# Mutating a minibinder against a Macrococcus NUDIX protein

The target is a NUDIX domain-containing protein from Macrococcus.

Target sequence: MEFIDQLGHQVVLKKEEPVHDHVLVIALYQNQFVLTHHQIRGIEFPGGKREIGETTFDAAHRELYEETGGRAVSMDYITTYTVFGETSFKKDVFLAQIDSIEDKADYMETWGPVVVNQLEDVKVHRSRLLDDACINYIVKEMISCGWIDD

Starting binder sequence: MEYLTLEEIKEKLEKIQYQMEENAKNAKKLLKIFYEFGRVRHIFYDQHGEDGNKELSKFIDSLVAMQDILMYKNGLDPF

Modelled complex:
Amino acid sequence: MEFIDQLGHQVVLKKEEPVHDHVLVIALYQNQFVLTHHQIRGIEFPGGKREIGETTFDAAHRELYEETGGRAVSMDYITTYTVFGETSFKKDVFLAQIDSIEDKADYMETWGPVVVNQLEDVKVHRSRLLDDACINYIVKEMISCGWIDD
Amino acid sequence: MEYLTLEEIKEKLEKIQYQMEENAKNAKKLLKIFYEFGRVRHIFYDQHGEDGNKELSKFIDSLVAMQDILMYKNGLDPF
């Protein structure tokens, strides 16, 4: 399935093996979205680059905790998308169920967690990634299939 | 968090715009500028709210658009 991102890049959504260099975590706590306030981009889903020696599952857990203090009791691979920009990259998308959110002194590149009932509730500091066609399609499909409760 | 008046915020945003233009091809310097821009944006909305100054809010939106273009052109695209 294909999309165009807000910078005009082609995006291809296709379930693959979760072995790529980047992760995005759709995180839920008590049926609420757990986002992070990225210092440059604004409020968006947690994510980042896989480190040497990590699986993408390891990276998903680490990025979620680093950026939100969230600790997942489940981490499910959902799909992969490829962005065809100046260089192409692939991002493995995970659904996380969180049972706790720890207050941390340092959230790395972010100012920590933002918990919302709906993505539309993010009015200020809204990252362009929350308006991305591919990411929104994934979230809508997860709600439609019953992976995320409305 | 540091308190800034609307005039101080305006001055910082004008400096950020100039710095983005001057460093449009320098990824390392741009990252430092983008973190400062994020800090000033955070202060503006936290201390003055979205209704604090419509002209500054529009100026911030234009700088966000410039930031996105510069990130793309310098291989700093978000994930």

All structures and binding changes reflect a model's predictions for each variant's interface, not measurements.

1. Mutating the binder's aspartate 46 to serine and phenylalanine 79 to arginine gives a variant predicted to bind better. Position 46, in helix 2, has no steady target contact either way. At the binder's tail, Arg79 still touches target Phe89 and keeps a backbone hydrogen bond to target Lys91, but leaves target His22. These contacts do not explain the gain. Both mutations enter the baseline, the best design so far.

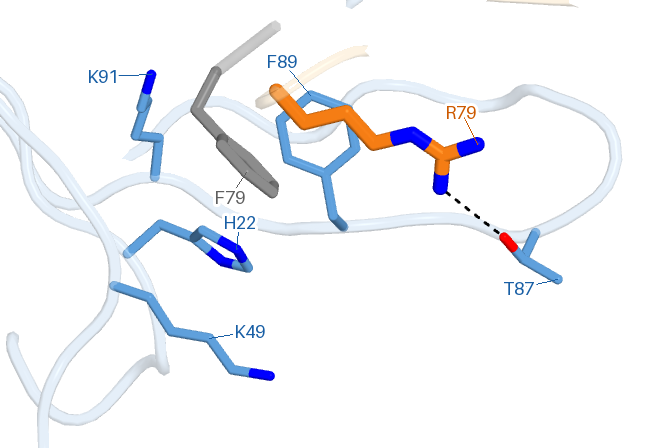
Phenylalanine 79 (gray) to arginine (orange), with target residues including His22, Phe89 and Lys91 in blue. In every panel, a dashed line is a polar contact in that particular model; the description keeps to bonds found in a majority of the models.

2. With histidine 42 to asparagine and glutamine 67 to tyrosine, the design ranks far worse. In the baseline, His42 rests against target His37 and Trp111, while Gln67 hydrogen-bonds to the backbone of target Ile40. The variant cannot be placed reliably, so the lost ring at 42 and the lost amide at 67 are only possible causes.

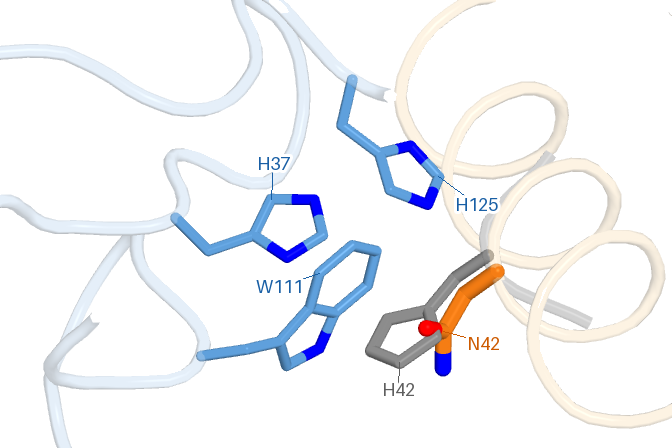
Histidine 42 to asparagine, overlaid on the baseline pose, near target His37, Trp111 and His125.

3. Phenylalanine 34 to serine, paired with arginine 79 to valine, is predicted to bind worse. Ser34 still touches target Ile40, but offers that hydrophobic residue much less nonpolar surface. Val79 stays against target Phe89 and loses the backbone hydrogen bond to target Lys91. Either change could be responsible, and neither is kept.

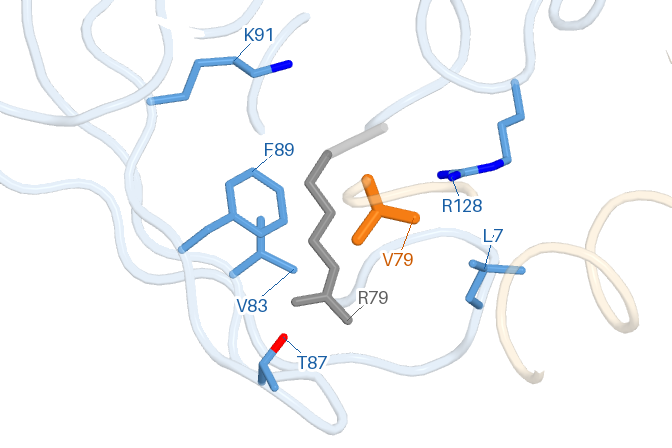
Arginine 79 to valine, with target Val83, Phe89 and Lys91.

4. The variant with glutamine 47 to asparagine and aspartate 68 to asparagine ranks better. Position 47 makes no lasting target contact before or after. In helix 3, Asp68 only grazes target Arg128, whereas neutral Asn68 settles against it. That closer fit may outweigh the contact lost between binder Glu50 and target Val124, though neither mutation is tested alone. Both join the baseline.

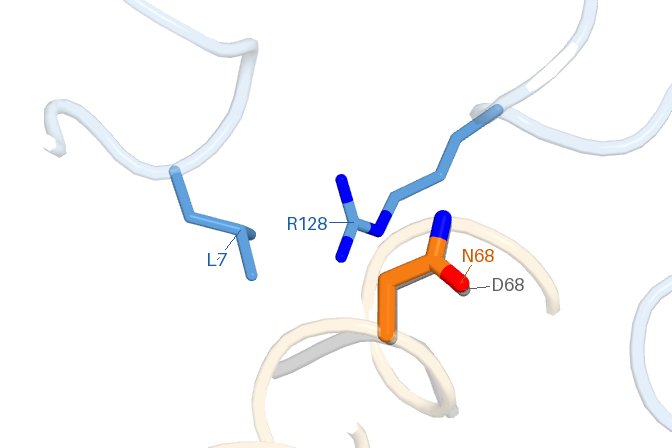
Aspartate 68 to asparagine, beside target Leu7 and Arg128.

5. Changing phenylalanine 34 to methionine and tyrosine 45 to methionine makes predicted binding far worse. Both helix 2 positions keep their target partners: Ile40 for Met34, and Val124 and His125 for Met45. However, binder Arg41 loses target His125, and binder Asn68 loses target Arg128. Flexible chains may seat the binder less firmly than aromatic rings. The baseline stands.

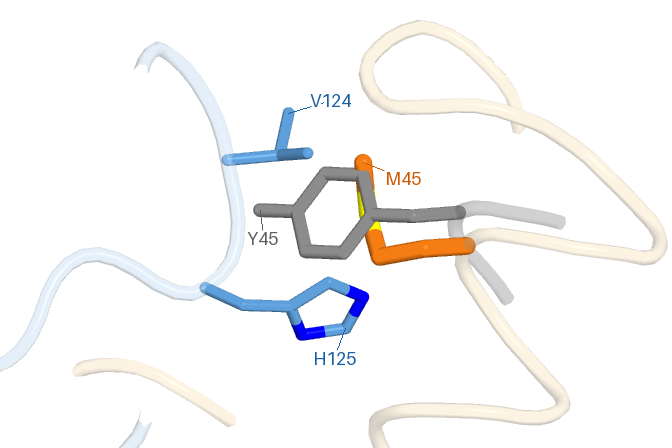
Tyrosine 45 to methionine, beside target Val124 and His125.

6. Glutamate 50 to arginine together with asparagine 68 to methionine ranks far worse. The binder's loop residue 50 reverses charge and shifts from target Lys123 to Val124, while Met68 keeps target Arg128 and adds Leu7. A positive charge near the lysine may be unfavorable, or methionine may fit poorly despite its extra reach. Both are dropped.

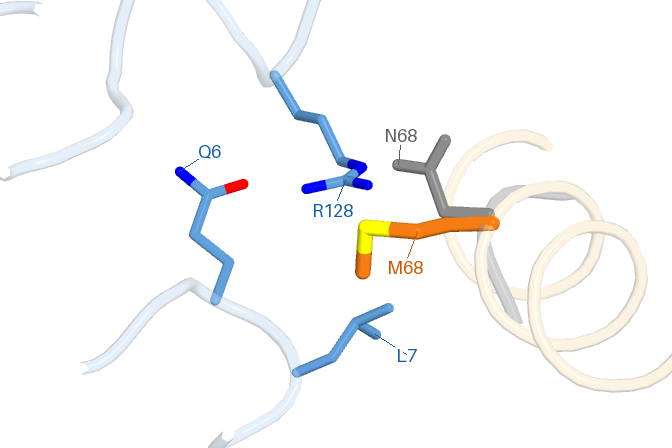
Asparagine 68 to methionine, with target Gln6, Leu7 and Arg128.

7. A variant combining tyrosine 45 to methionine with methionine 71 to tyrosine is predicted to bind far worse. Baseline Tyr45 lies against target Val124 and His125, and Met71 against target Ile40. No trustworthy arrangement emerges for the new complex. Removing one ring may cost packing, and adding the other may crowd helix 3 against the target.

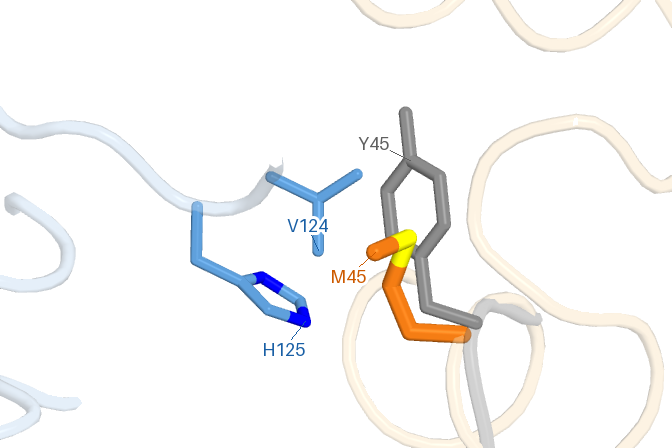
Tyrosine 45 to methionine, superimposed on the baseline pose, with target Val124 and His125.

8. After mutation of arginine 39 to leucine and histidine 42 to tyrosine, the binder ranks far worse. Arg39 only brushes target Trp111 in the baseline, whereas His42 sits against both Trp111 and target His37. The variant's position is uncertain, but one reading is that tyrosine, though aromatic, is too long for the histidine's site.

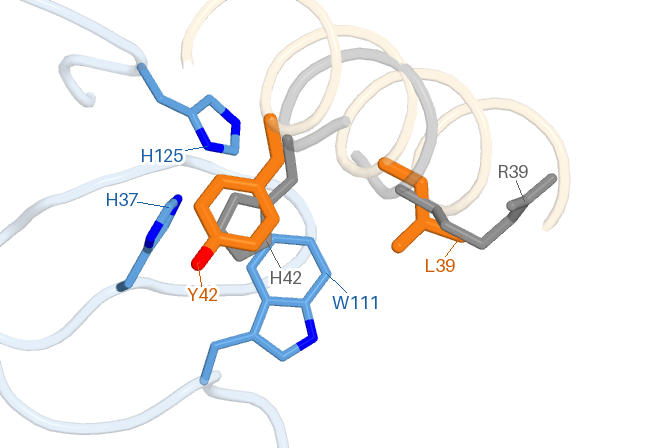
Histidine 42 to tyrosine and arginine 39 to leucine, with target His37, Trp111 and His125.

9. Serine 57 to valine with arginine 79 to phenylalanine is predicted to bind better. Neither residue at 57 steadily touches the target. In the current baseline, Arg79 contacts target Gly47 and forms a salt bridge with target Glu44, but lies near the like charges of target Arg41 and Lys91. Phe79 instead meets target Val83 and Phe89, with backbone hydrogen bonds to target Tyr81 and Lys91. Binder Pro78 also gains a backbone bond to Lys91, and binder Glu50 regains target Val124, while binder Arg41 leaves target His125. Trading repulsion for hydrophobic packing plausibly helps, though Val57 may contribute. Both mutations carry forward.

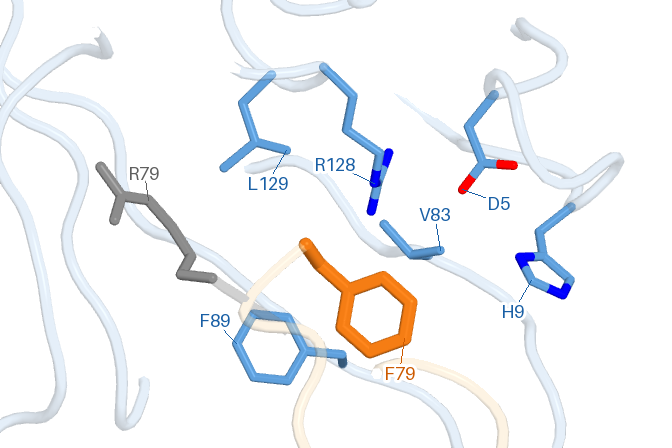
Arginine 79 to phenylalanine, with the old binder laid onto the new pose, among target Val83, Phe89 and Leu129.

10. Mutating phenylalanine 34 to valine and glycine 38 to leucine yields a design that ranks far worse. Baseline Phe34 leans on target Ile40, and Gly38 lies just within reach of target Gln39 and Trp111. The model finds no dependable placement for the variant. Leucine may obstruct a close approach that glycine allows, and valine may cover Ile40 poorly.

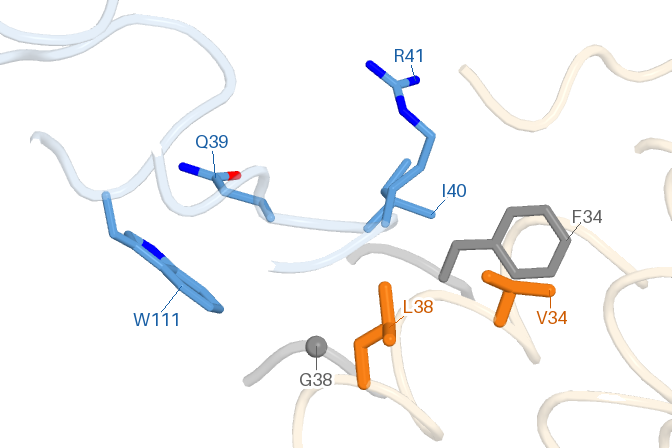
Glycine 38 to leucine and phenylalanine 34 to valine, with target Gln39, Ile40 and Trp111.

11. With glutamine 67 to leucine and methionine 71 to glutamine, the binder is predicted to bind far worse. Leu67 touches target Ile40, but its side chain cannot replace glutamine's hydrogen bond to that backbone. Gln71 only skims target Ile40 and Arg41, where Met71 rested on the arginine. Binder Pro78 also loses target Arg41 and Lys91. New contacts from binder Arg41, Tyr72 and Phe79 to target His125, Glu86 and Leu129, respectively, apparently fail to compensate.

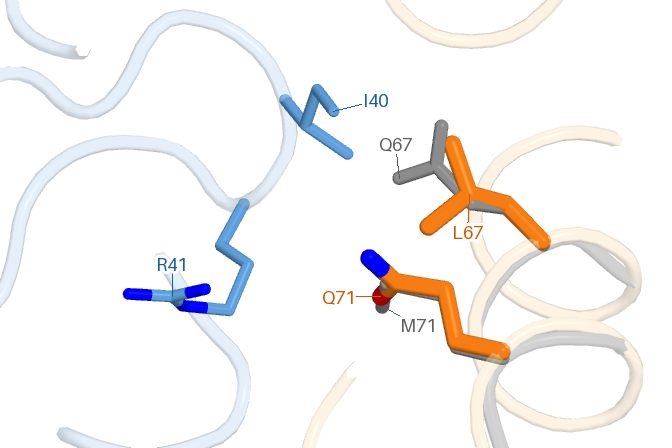
Methionine 71 to glutamine and glutamine 67 to leucine, beside target Ile40 and Arg41.

12. Asparagine 68 to glutamate plus phenylalanine 79 to valine ranks worse. Glu68 gains a salt bridge with target Arg128, which binder Pro78 now also touches. Val79 contacts target His22 and Phe89, but gives up target Val83 and the backbone bonds to Tyr81 and Lys91. Binder Met71 loses target Arg41, and binder Tyr72 loses its hydrogen bonds to target His9 and Glu86. The smaller terminal residue may unsettle its neighbors by more than a salt bridge can repay.

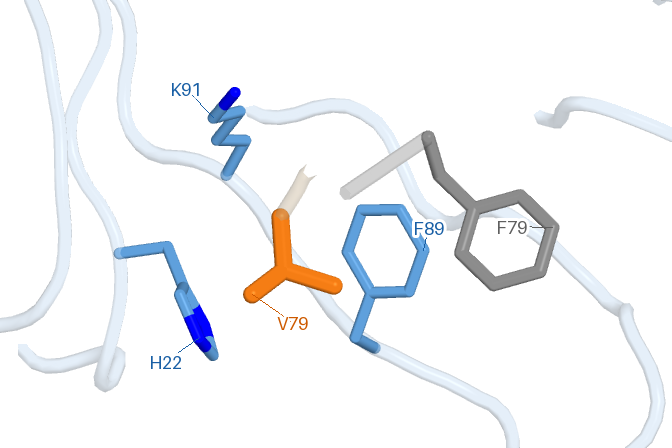
Phenylalanine 79 to valine, with the old binder laid onto the new pose, near target His22, Phe89 and Lys91.

13. Predicted binding is far worse for tyrosine 45 to serine with aspartate 77 to isoleucine. Ser45 touches and hydrogen-bonds to target His125 but no longer reaches Val124. Ile77 exchanges a salt bridge with target Arg128 for contact with target Leu7. Binder Arg41 loses its bond to the target Ile40 backbone, and binder Met71 and Pro78 both leave target Arg41, suggesting that the disturbance spreads across the interface.

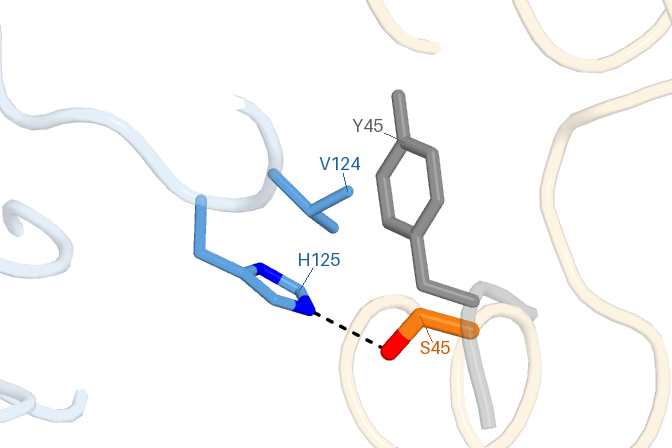
Tyrosine 45 to serine, next to target Val124 and His125.

14. The variant carrying methionine 71 to glutamate and proline 78 to glutamate ranks far worse. Both original residues lie against target Arg41, and Pro78 makes a backbone hydrogen bond to target Lys91. Acids might seem to suit these positive partners, yet the variant has no reliable docking position. Nonpolar packing and proline's rigidity may matter more here than opposite charge.

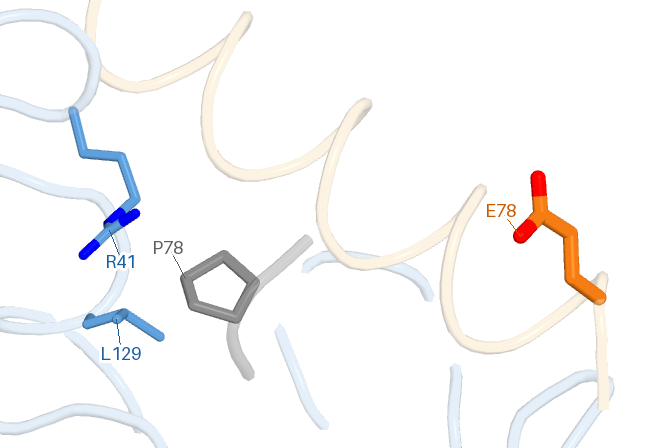
Proline 78 to glutamate, overlaid on the baseline pose, with target Arg41 and Leu129.

15. Phenylalanine 34 to isoleucine alongside phenylalanine 79 to methionine is predicted to bind far worse. Ile34 still meets target Ile40. Met79 retains target Phe89 but loses Val83 and the backbone bonds to target Tyr81 and Lys91. Binder Met71 parts from target Arg41, and binder Pro78 loses its bond to Lys91. Both replacements are hydrophobic, so ring shape probably matters at one or both sites.

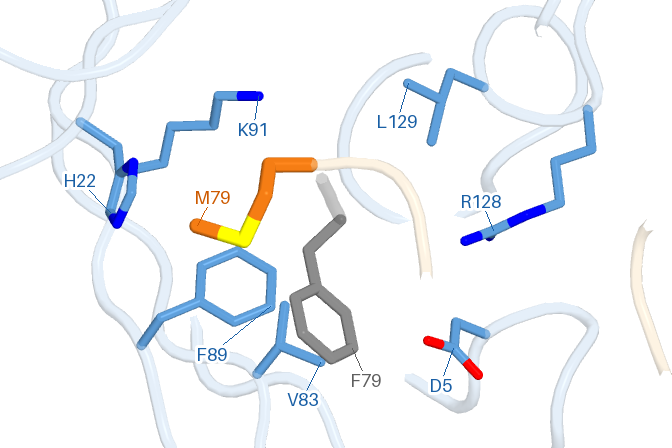
Phenylalanine 79 to methionine, among target Val83, Phe89 and Lys91.

16. Changing glycine 38 to glutamine and proline 78 to tryptophan gives a variant that ranks far worse. In the baseline, Gly38 lightly touches target Gln39 and Trp111, while Pro78 engages target Arg41 and Lys91. Both replacements add considerable bulk, making crowding plausible, but the modelled complex is too uncertain to show it.

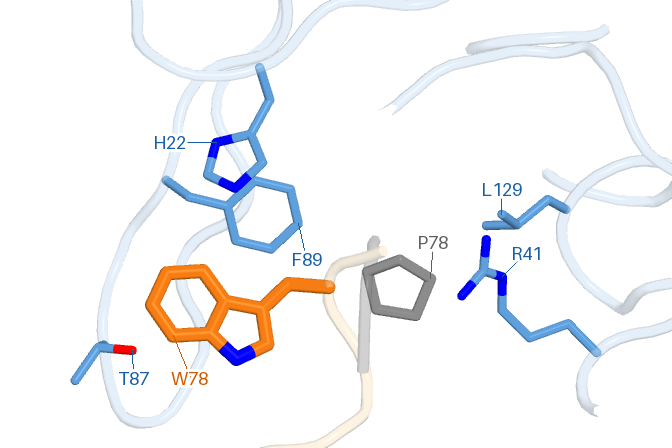
Proline 78 to tryptophan, with target His22, Arg41 and Phe89.

The best design overall is variant 9, which ranks far better than the start. It carries aspartate 46 to serine, glutamine 47 to asparagine, serine 57 to valine and aspartate 68 to asparagine, with phenylalanine restored at 79. Of the changed residues, only Asn68 steadily touches the target, so direct contacts explain the improvement only in part.

Final binder sequence: MEYLTLEEIKEKLEKIQYQMEENAKNAKKLLKIFYEFGRVRHIFYSNHGEDGNKELVKFIDSLVAMQNILMYKNGLDPF

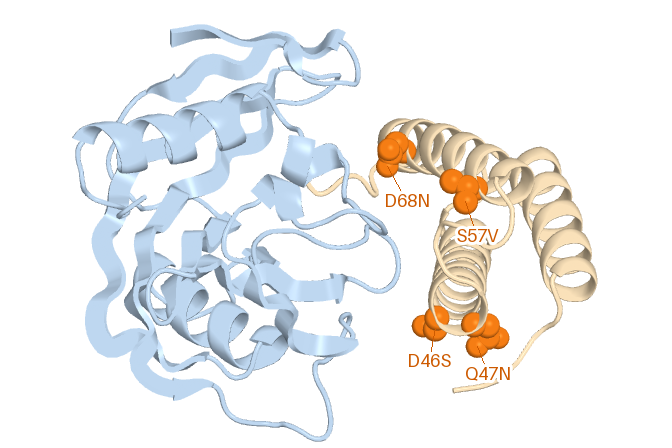
The final complex, with the target pale blue, the binder pale orange and side chains that differ from the start as orange spheres.

Because the mutations come in pairs, what this target wants at any single position remains an inference. On binder helix 2, the predictions favor rings: Phe34 against target Ile40, His42 against target His37 and Trp111, and Tyr45 against target Val124 and His125, with a small glycine at 38. Binder Arg41 and Gln67 supply hydrogen bonds to the target Ile40 backbone. Binder Tyr35 and Tyr72 also line the interface, but are never varied.

On helix 3 and the tail, the predictions favor neutral Asn68 and acidic Asp77 at target Arg128, and nonpolar Met71 and Pro78 at target Arg41. In the final setting they prefer Phe79 against target Val83 and Phe89, although arginine there accompanies an earlier gain. They generally disfavor replacing interface rings with small or flexible side chains, adding bulk at binder positions 38, 42, 71 or 78, and sacrificing packing merely to pair opposite charges.